Substitutions in an antibody Fv against a Sphingomonadaceae response regulatory domain-containing protein

Target, with residues written unprefixed: MSDALENKHVLIVEDEYFIASDLKKSLAAKGAHIVGPVGDLVGGLRLADSERVDAAILDVNLGGSNSYPLADRLAEREVPHIFVTGYDGWSMPEQYQHTPRISKPFCVTQVIKMIEDLFETGSP

Starting Fv, with heavy (H:) and light (L:) chains each numbered sequentially: VH: QVQLQQSGAELMKPGASVKISCKATGYNFNRYAIEWVKQRPGHGLEWIGEIIIVFGIAHYNEKFKGKATFTADKSSNTAYMQLSSLTSEDSAVYYCARHRIWSRKGFDYWGQGTSVTVSS VL: DIKMTQSPSSMYASLGERVTITCKASQDINDYLNWFQQKPGKSPKTLIYRADNLADGVPSRFSGSGSGQDYSLTISSLEYEDMGIYYCLQYYSLLSTFGSGTKLEIK

The predicted pose of the binder on its target:
């Protein structure tokens, strides 16, 4: 029984509707407040600037742009984030390879677990 | 408040293995990586590799693949490095350091070091 | 691997002197650079992160500068306690690498 996501604000930036919807539904079921989802970089940057964000899930490819500028913005604010990637992870610029990532296709449960682990308080 | 407390000095025979611990206090262990660094007497700092705690994913300097193995125990906030098949080349002080993989702060806090001496 | 070329390898300086140590990367590292100080018998201490940001508790006489491939650490007015070895580190790539170190001695 996990309440790690209770009252945590999670930003979702993903341009594939069913993926974004499944992530939103699953995280909300765990008590998270969802910021977005949005499918483009401009929307993601706007939300990151205007909203409380405790963690983020970022699709690397946003249809004509990428989420790396948003990852930079989140890093400046020390907000943990993970990438999801559809093509291949070996093409990521070196500076982003430290950031945890999941390859598509992925199980939504796997992503939820990764986000929960960021907030676990198992050892003070 | 942030502390990385390493295990004590080790005297080892050639061919043996040693496991060095790095216990973290004062922060959320899961949100950071632990970096491992080697320093031989009279030599500079040499990066061995890292473990991303939340996912248990390790990255190794090619030089240390097969030599070093990283693990972590999230319940005790402790990271481990095992060095196998010890030789005199492994005699060094070994450090752990904290790295937040999402921030741009690099290695921000260091352990006190663990001396490993491999006798002939 | 990204090679970090640090210079000088050693130097002597007088109290109150302005000291500059340099580090050159083999490729652009986008300011992902630490500077560390290591006193004899002690663990390294973080001075600078992201090329020019002072770490908590570090005296303001320390500063970092540079961009791209070329970076510097400056001590504006050398104090006795500043003696030790200084290292740069790039953490831009997955495989981090240190410079070879600069030993700073006071005459």
């Amino acid at each position: 029984m996990s309440d790690a996501l209770e009252n945590k604000h999670v930003l979702i930036v993903e341009d594939e509707y069913f993926i974004a919807s499944d992530l939103k539904k699953s995280l909300a079921a765990k008590g998270a407040h969802i910021v977005g989802p949005v499918g483009d970089l401009v929307g993601g940057l706007r939300l990151a600037d205007s909203e409380r964000v405790d963690a983020a899930i970022l699709d690397v490819n946003l249809g004509g742009s990428n989420s790396y500028p948003l990852a930079d913005r989140l890093a400046e604010r020390e907000v943990p984030h993970i990438f999801v990637t559809g093509y291949d992870g070996w093409s990521m610029p070196e500076q982003y390879q430290h950031t945890p990532r999941i390859s598509k296709p992925f199980c939504v449960t796997q992503v939820i677990k990764m986000i929960e682990d960021l907030f676990e308080t198992g050892s003070p | 408040q942030v502390q990385l407390q390493q295990s004590g000095a080790e005297l080892m025979k050639p061919g043996a293995s040693v496991k060095i611990s790095c216990k973290a206090t004062g922060y959320n262990f899961n949100r950071y990586a632990i970096e491992w660094v080697k320093q031989r007497p009279g030599h500079g700092l040499e990066w061995i590799g890292e473990i991303i705690i939340v996912f248990g994913i390790a990255h190794y300097n090619e030089k240390f693949k097969g030599k070093a193995t990283f693990t972590a125990d999230k319940s005790s906030n402790t990271a481990y490095m095992q060095l196998s098949s010890l030789t005199s080349e492994d005699s060094a002080v070994y450090y752990c350091a904290r790295h937040r993989i999402w921030s741009r702060k690099g290695f921000d806090y260091w352990g006190q070091g663990t001396s490993v001496t491999v006798s002939s | 691997d990204i090679k970090m070329t640090q210079s000088p390898s050693s130097m002597y300086a007088s109290l109150g002197e302005r000291v500059t140590i340099t580090c050159k990367a083999s490729q652009d590292i986008n300011d992902y650079l630490n500077w560390f100080q290591q006193k004899p018998g002690k663990s390294p201490k973080t001075l600078i992160y992201r090329a020019d940001n002072l770490a908590d508790g570090v005296p303001s006489r320390f500063s970092g500068s540079g961009s791209g491939q070329d970076y510097s650490l400056t001590i504006s007015s050398l104090e006795y306690e500043d003696m030790g070895i200084y290292y740069c580190l790039q953490y831009y790539s997955l495989l981090s690498t240190f410079g070879s170190g600069t030993k700073l001695e006071i005459k």

All structures and outcomes here are computed by a model, and none has been confirmed by experiment.

1. The first substitution is L:L94→F in CDR-L3, where the leucine rests against target Q97 and H98. Predicted affinity is lower. The phenylalanine reaches the same residues, while H:H99 gains contact with H98, L:Y92 gains a hydrogen bond to Q95, and H:I101 loses contact with P100. The larger ring may shift the neighboring loops without adding useful surface of its own. The starting design remains the parent.

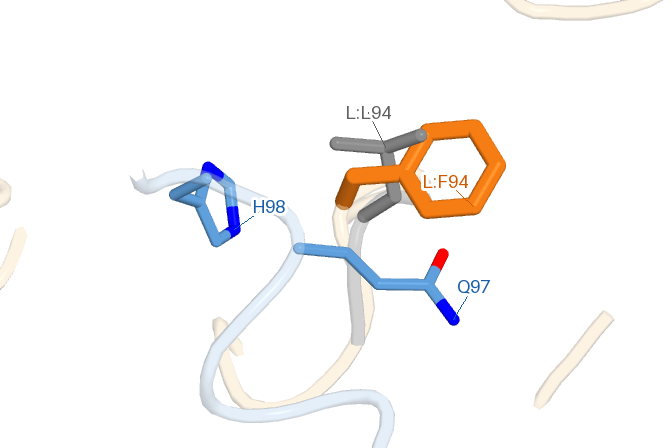
L:L94→F beside target Q97 and H98, with the old side chain gray, the new one orange and target residues blue. The close-ups each come from a single predicted structure, whose polar contacts are dashed; the text follows the consensus of the predictions, so the two can differ.

2. H:V54→I enlarges a CDR-H2 valine that only grazes M114, D117 and L118. The variant is inferior by the score and is dropped. Isoleucine does settle against P100, M114 and L118, and new contacts appear between H:H99 and H98 and between H:R104 and Y96. These gains do not explain the result, and they show that a fuller interface need not be a better one.

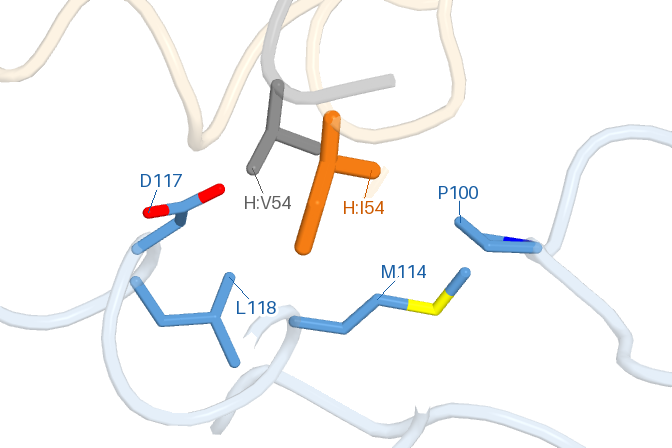
H:V54→I with target P100, M114, D117 and L118.

3. In CDR-H3, H:K105 forms a salt bridge with E78, and this trial makes H:K105→V. Predicted affinity is about the same, so the parent keeps its lysine. Valine finds no steady partner on the target, though H:V54 now leans on L118. The salt bridge seems to contribute little overall, as often happens when the cost of shedding water offsets the attraction between charges.

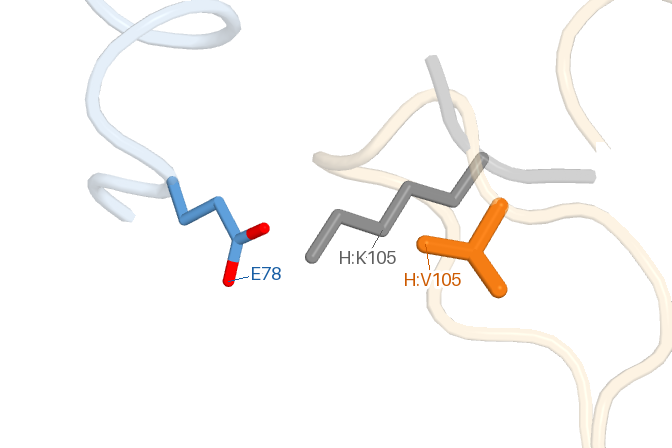
H:K105→V with target E78.

4. H:S103→G removes the side chain from a CDR-H3 serine that lightly brushes A75 and E78. This is predicted to improve binding, and the variant becomes the parent. Glycine makes similarly faint contact. Elsewhere, the L:Y91 backbone gains a hydrogen bond to H98, and H:I101 draws away from H98 and P100. With no new contact at the position itself, the benefit may come from the extra room or backbone freedom that glycine gives the loop.

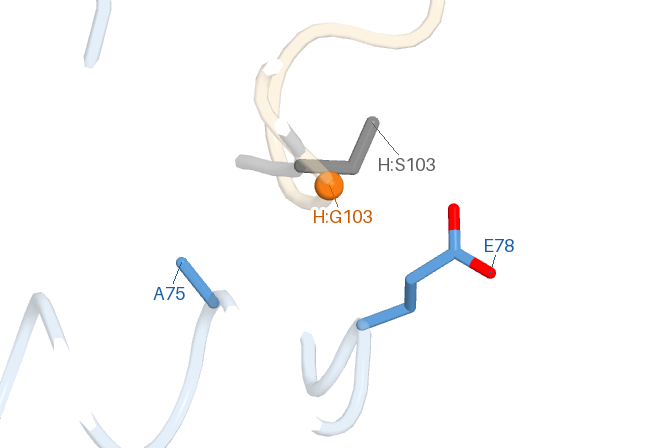
H:S103→G with target A75 and E78.

5. The CDR-H1 residue H:N30, which hydrogen-bonds to the E120 backbone in the parent, is tested with H:N30→H. By the model, the variant is less likely to bind, and asparagine stays. Histidine retains the hydrogen bond and adds contact with T121, so the contacts offer no clear cause. The ring may simply fit less comfortably than a small amide beside the target's C-terminal loop.

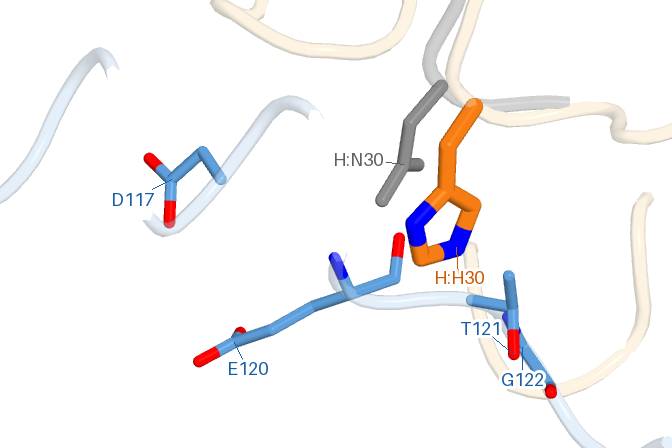
H:N30→H with target D117, E120, T121 and G122.

6. H:W102→Q replaces the CDR-H3 tryptophan that lies against P80, H81, P100 and L118 and hydrogen-bonds to the H81 backbone. Predicted affinity is far lower, and the parent is unchanged. The model cannot place the variant on the target with confidence, so no new contacts can be read. Glutamine can donate a hydrogen bond but lacks the broad nonpolar face of an indole, which suggests that covering these prolines and the leucine anchors the complex.

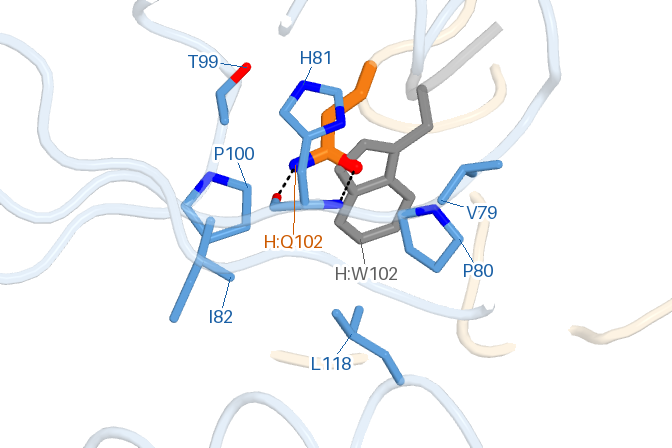
H:W102→Q with target V79, P80, H81, I82, T99, P100 and L118.

7. Next is L:Y92→A in CDR-L3, where the tyrosine lies across E94 and Q95. The substitution is predicted to impair binding and is not kept. Alanine only skims E94, Q95 and H98. The L:Y91 backbone also loses its hydrogen bond to H98, while H:K105 comes to rest against E78. A methyl group is probably too small to cover the stretch of target that the ring spans.

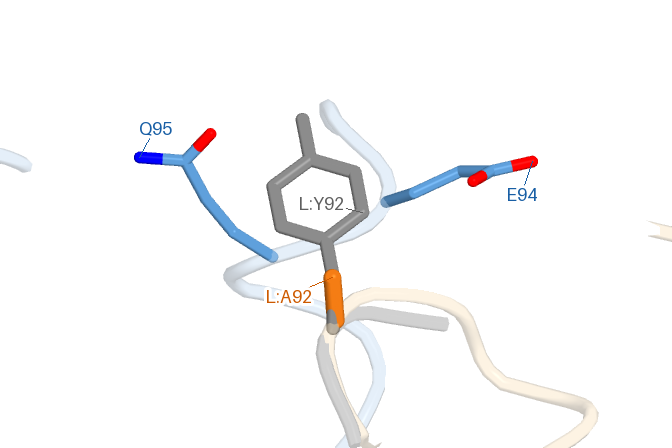
L:Y92→A with target E94 and Q95.

8. The same tyrosine, still against E94 and Q95, undergoes L:Y92→E. By the score this variant is inferior, and tyrosine is retained. Glutamate maintains contact with Q95 but brings a negative charge close to E94. Repulsion may contribute, although uncharged alanine also fares poorly, so loss of the aromatic surface is the likely common cause.

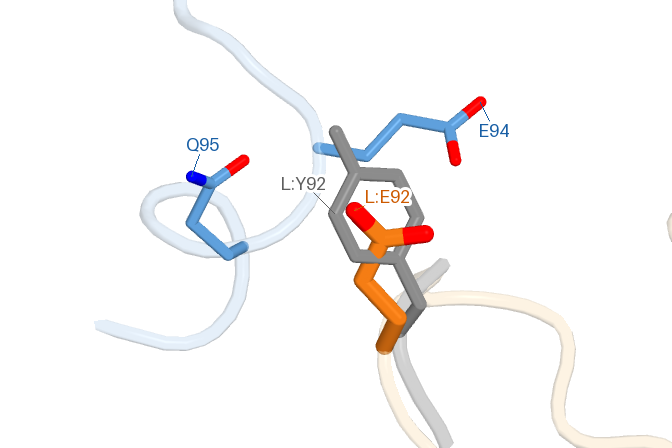
L:Y92→E with target E94 and Q95.

9. H:R104→Y exchanges a CDR-H3 arginine that forms a salt bridge with D72 and contacts A75 and Y96. Predicted affinity is higher, making this the new parent. Tyrosine hydrogen-bonds to the D72 backbone and lies along A75 and E76. Around it, L:R50 gains a salt bridge to E76, H:I101 regains H98, and H:R100 trades its salt bridge with E78 for a hydrogen bond to that residue's backbone. The L:Y91 bond to H98 is lost. A rigid ring with a polar tip may suit this helix surface better than a flexible charged chain.

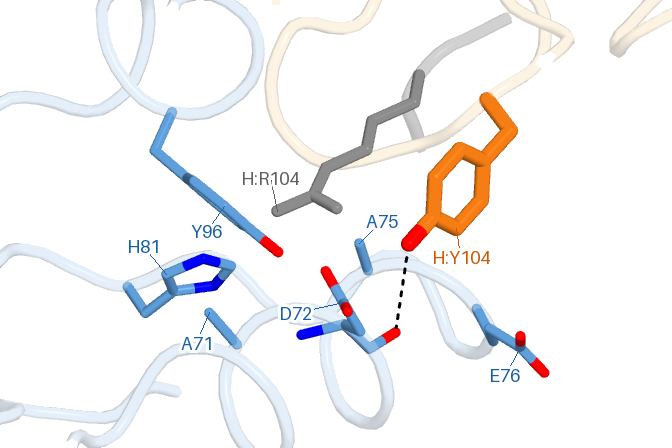
H:R104→Y with target A71, D72, A75, E76, H81 and Y96.

10. H:G103→S puts serine back where glycine sits in marginal contact with A75 and E78, now with H:Y104 next door. The variant is much less likely to bind, by the model, and glycine stays. Serine presses against E78, H:R100 switches from the E78 backbone back to a salt bridge, and L:R50 loses its pairing with E76. Together with trial 4, this suggests that even a small side chain here disturbs the seating of CDR-H3, perhaps more so beside the tyrosine.

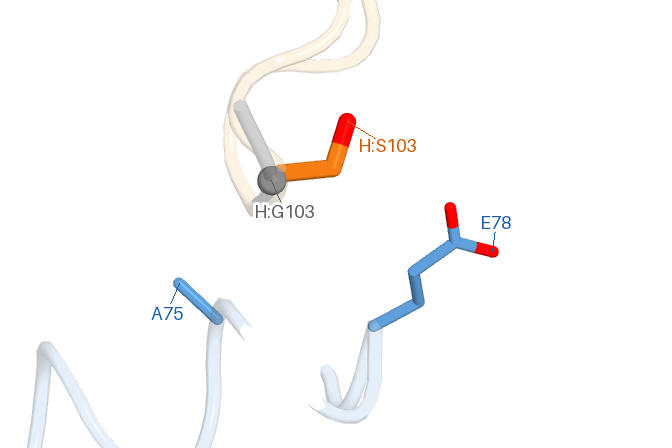
H:G103→S with target A75 and E78.

11. In CDR-L3, L:S93 sits against E94 and uses its backbone to hydrogen-bond with H98. The substitution L:S93→H is predicted to impair binding severely and is discarded. Histidine preserves both interactions and adds a hydrogen bond to E94. L:Y92 also gains a hydrogen bond to Q95 and H:R100 a salt bridge to E78, but L:L94 loses Q97 and L:R50 loses E76. The bulkier residue may displace the loop, though the contacts hardly account for so large a drop.

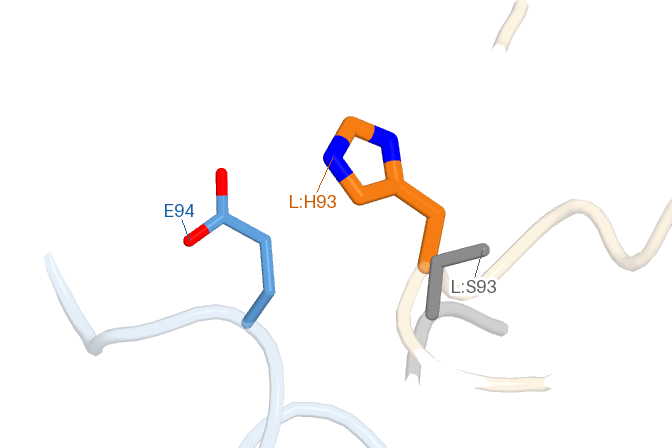
L:S93→H with target E94.

12. H:E50→F alters the CDR-H2 glutamate that hydrogen-bonds to H98. The variant is far inferior by the score, so the parent stands. No reliable bound arrangement emerges from the prediction. Phenylalanine cannot supply the hydrogen bond and may also crowd the space around H98, and this trial cannot separate the two effects.

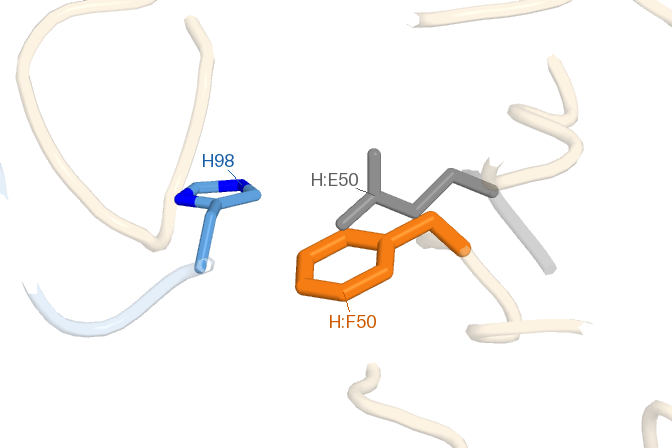
H:E50→F with target H98.

13. H:R100→S shortens a CDR-H3 arginine that lies against E78 and hydrogen-bonds to its backbone. Predicted affinity is essentially unchanged, and the substitution is not carried forward. Serine has only slight contact with E78, and the salt bridge between L:R50 and E76 disappears. Neither that bridge nor the arginine's interactions appear to be essential.

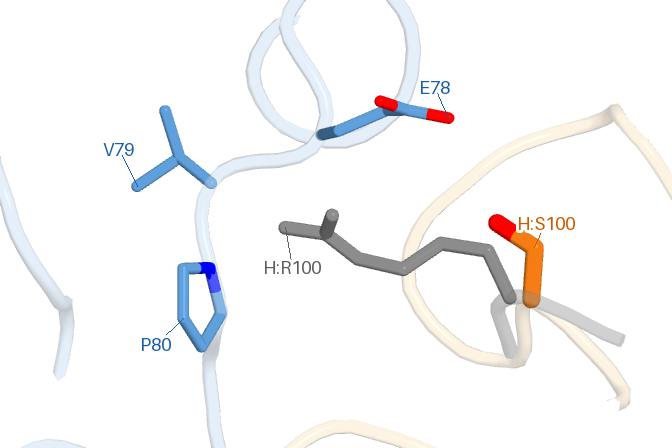
H:R100→S with target E78, V79 and P80.

14. H:I52→Q introduces an amide in CDR-H2, where isoleucine only just reaches H98. By the model, the variant is more likely to bind, and it becomes the parent. Glutamine hydrogen-bonds to the H98 backbone, and H:W102 extends its contact to V79. H:R100 again exchanges its bond to the E78 backbone for a salt bridge, while H:I101 loses H98 and L:R50 loses E76. The gain plausibly comes from giving a target backbone group a polar partner that isoleucine cannot provide.

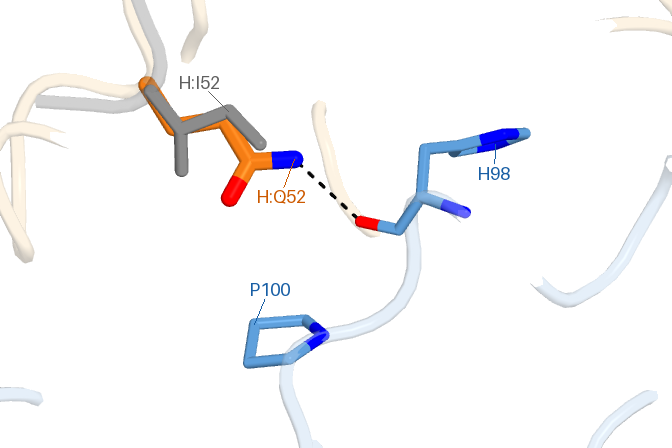
H:I52→Q with target H98 and P100.

15. H:R100→L revisits the arginine, which in this parent both rests against E78 and forms a salt bridge with it. The variant is superior by the score and is kept. Leucine holds the contact with E78 without the charge, and the L:S93 backbone regains its hydrogen bond to H98. Since serine made no difference in the earlier parent, the charge looks dispensable. Leucine may do better by keeping nonpolar contact while costing less to remove from water.

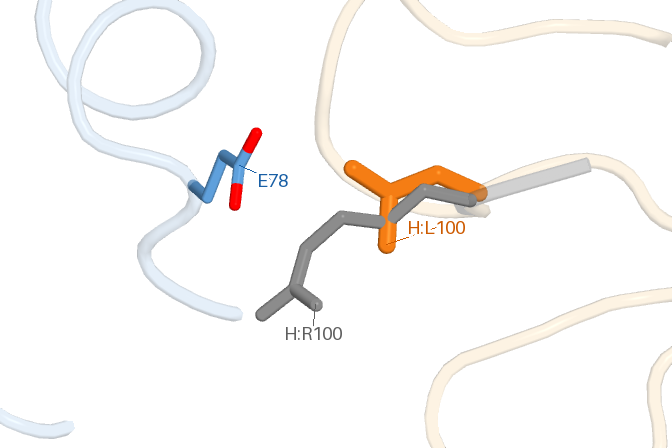
H:R100→L with target E78.

The best design overall comes from trial 15 and carries H:I52→Q/H:R100→L/H:S103→G/H:R104→Y, with the light chain unchanged. Its interface is modelled with confidence, and its predicted affinity is far higher than that of the start.

Final Fv: VH: QVQLQQSGAELMKPGASVKISCKATGYNFNRYAIEWVKQRPGHGLEWIGEIQIVFGIAHYNEKFKGKATFTADKSSNTAYMQLSSLTSEDSAVYYCARHLIWGYKGFDYWGQGTSVTVSS VL: DIKMTQSPSSMYASLGERVTITCKASQDINDYLNWFQQKPGKSPKTLIYRADNLADGVPSRFSGSGSGQDYSLTISSLEYEDMGIYYCLQYYSLLSTFGSGTKLEIK

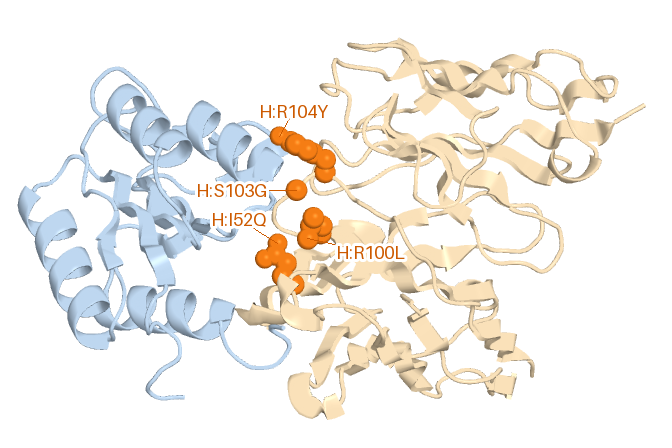
The final complex, with the target pale blue, the binder pale orange and side chains that differ from the start shown as orange spheres.

Against this target, the predictions favor a large aromatic anchor at H:W102, covering V79, P80, H81, P100 and L118 and bonding to the H81 backbone. H:F55 lies over the adjoining nonpolar patch of I82, P100, M114 and L118, though no trial tests it. Target H98 is best met by polar partners, namely H:E50 and the amide of H:Q52. Along D72 to E78, the model prefers leucine at H:100, glycine at H:103 and tyrosine at H:104, and salt bridges to these acidic residues appear dispensable. Across E94 to H98, it favors the ring of L:Y92 followed by the small L:S93 and the aliphatic L:L94.

The predictions argue most strongly against giving up H:W102 or H:E50, restoring a side chain at H:103, or enlarging L:S93. They also disfavor a small or acidic residue at L:92 and the bulkier replacements tried at H:N30, H:V54 and L:L94, even where these add contacts.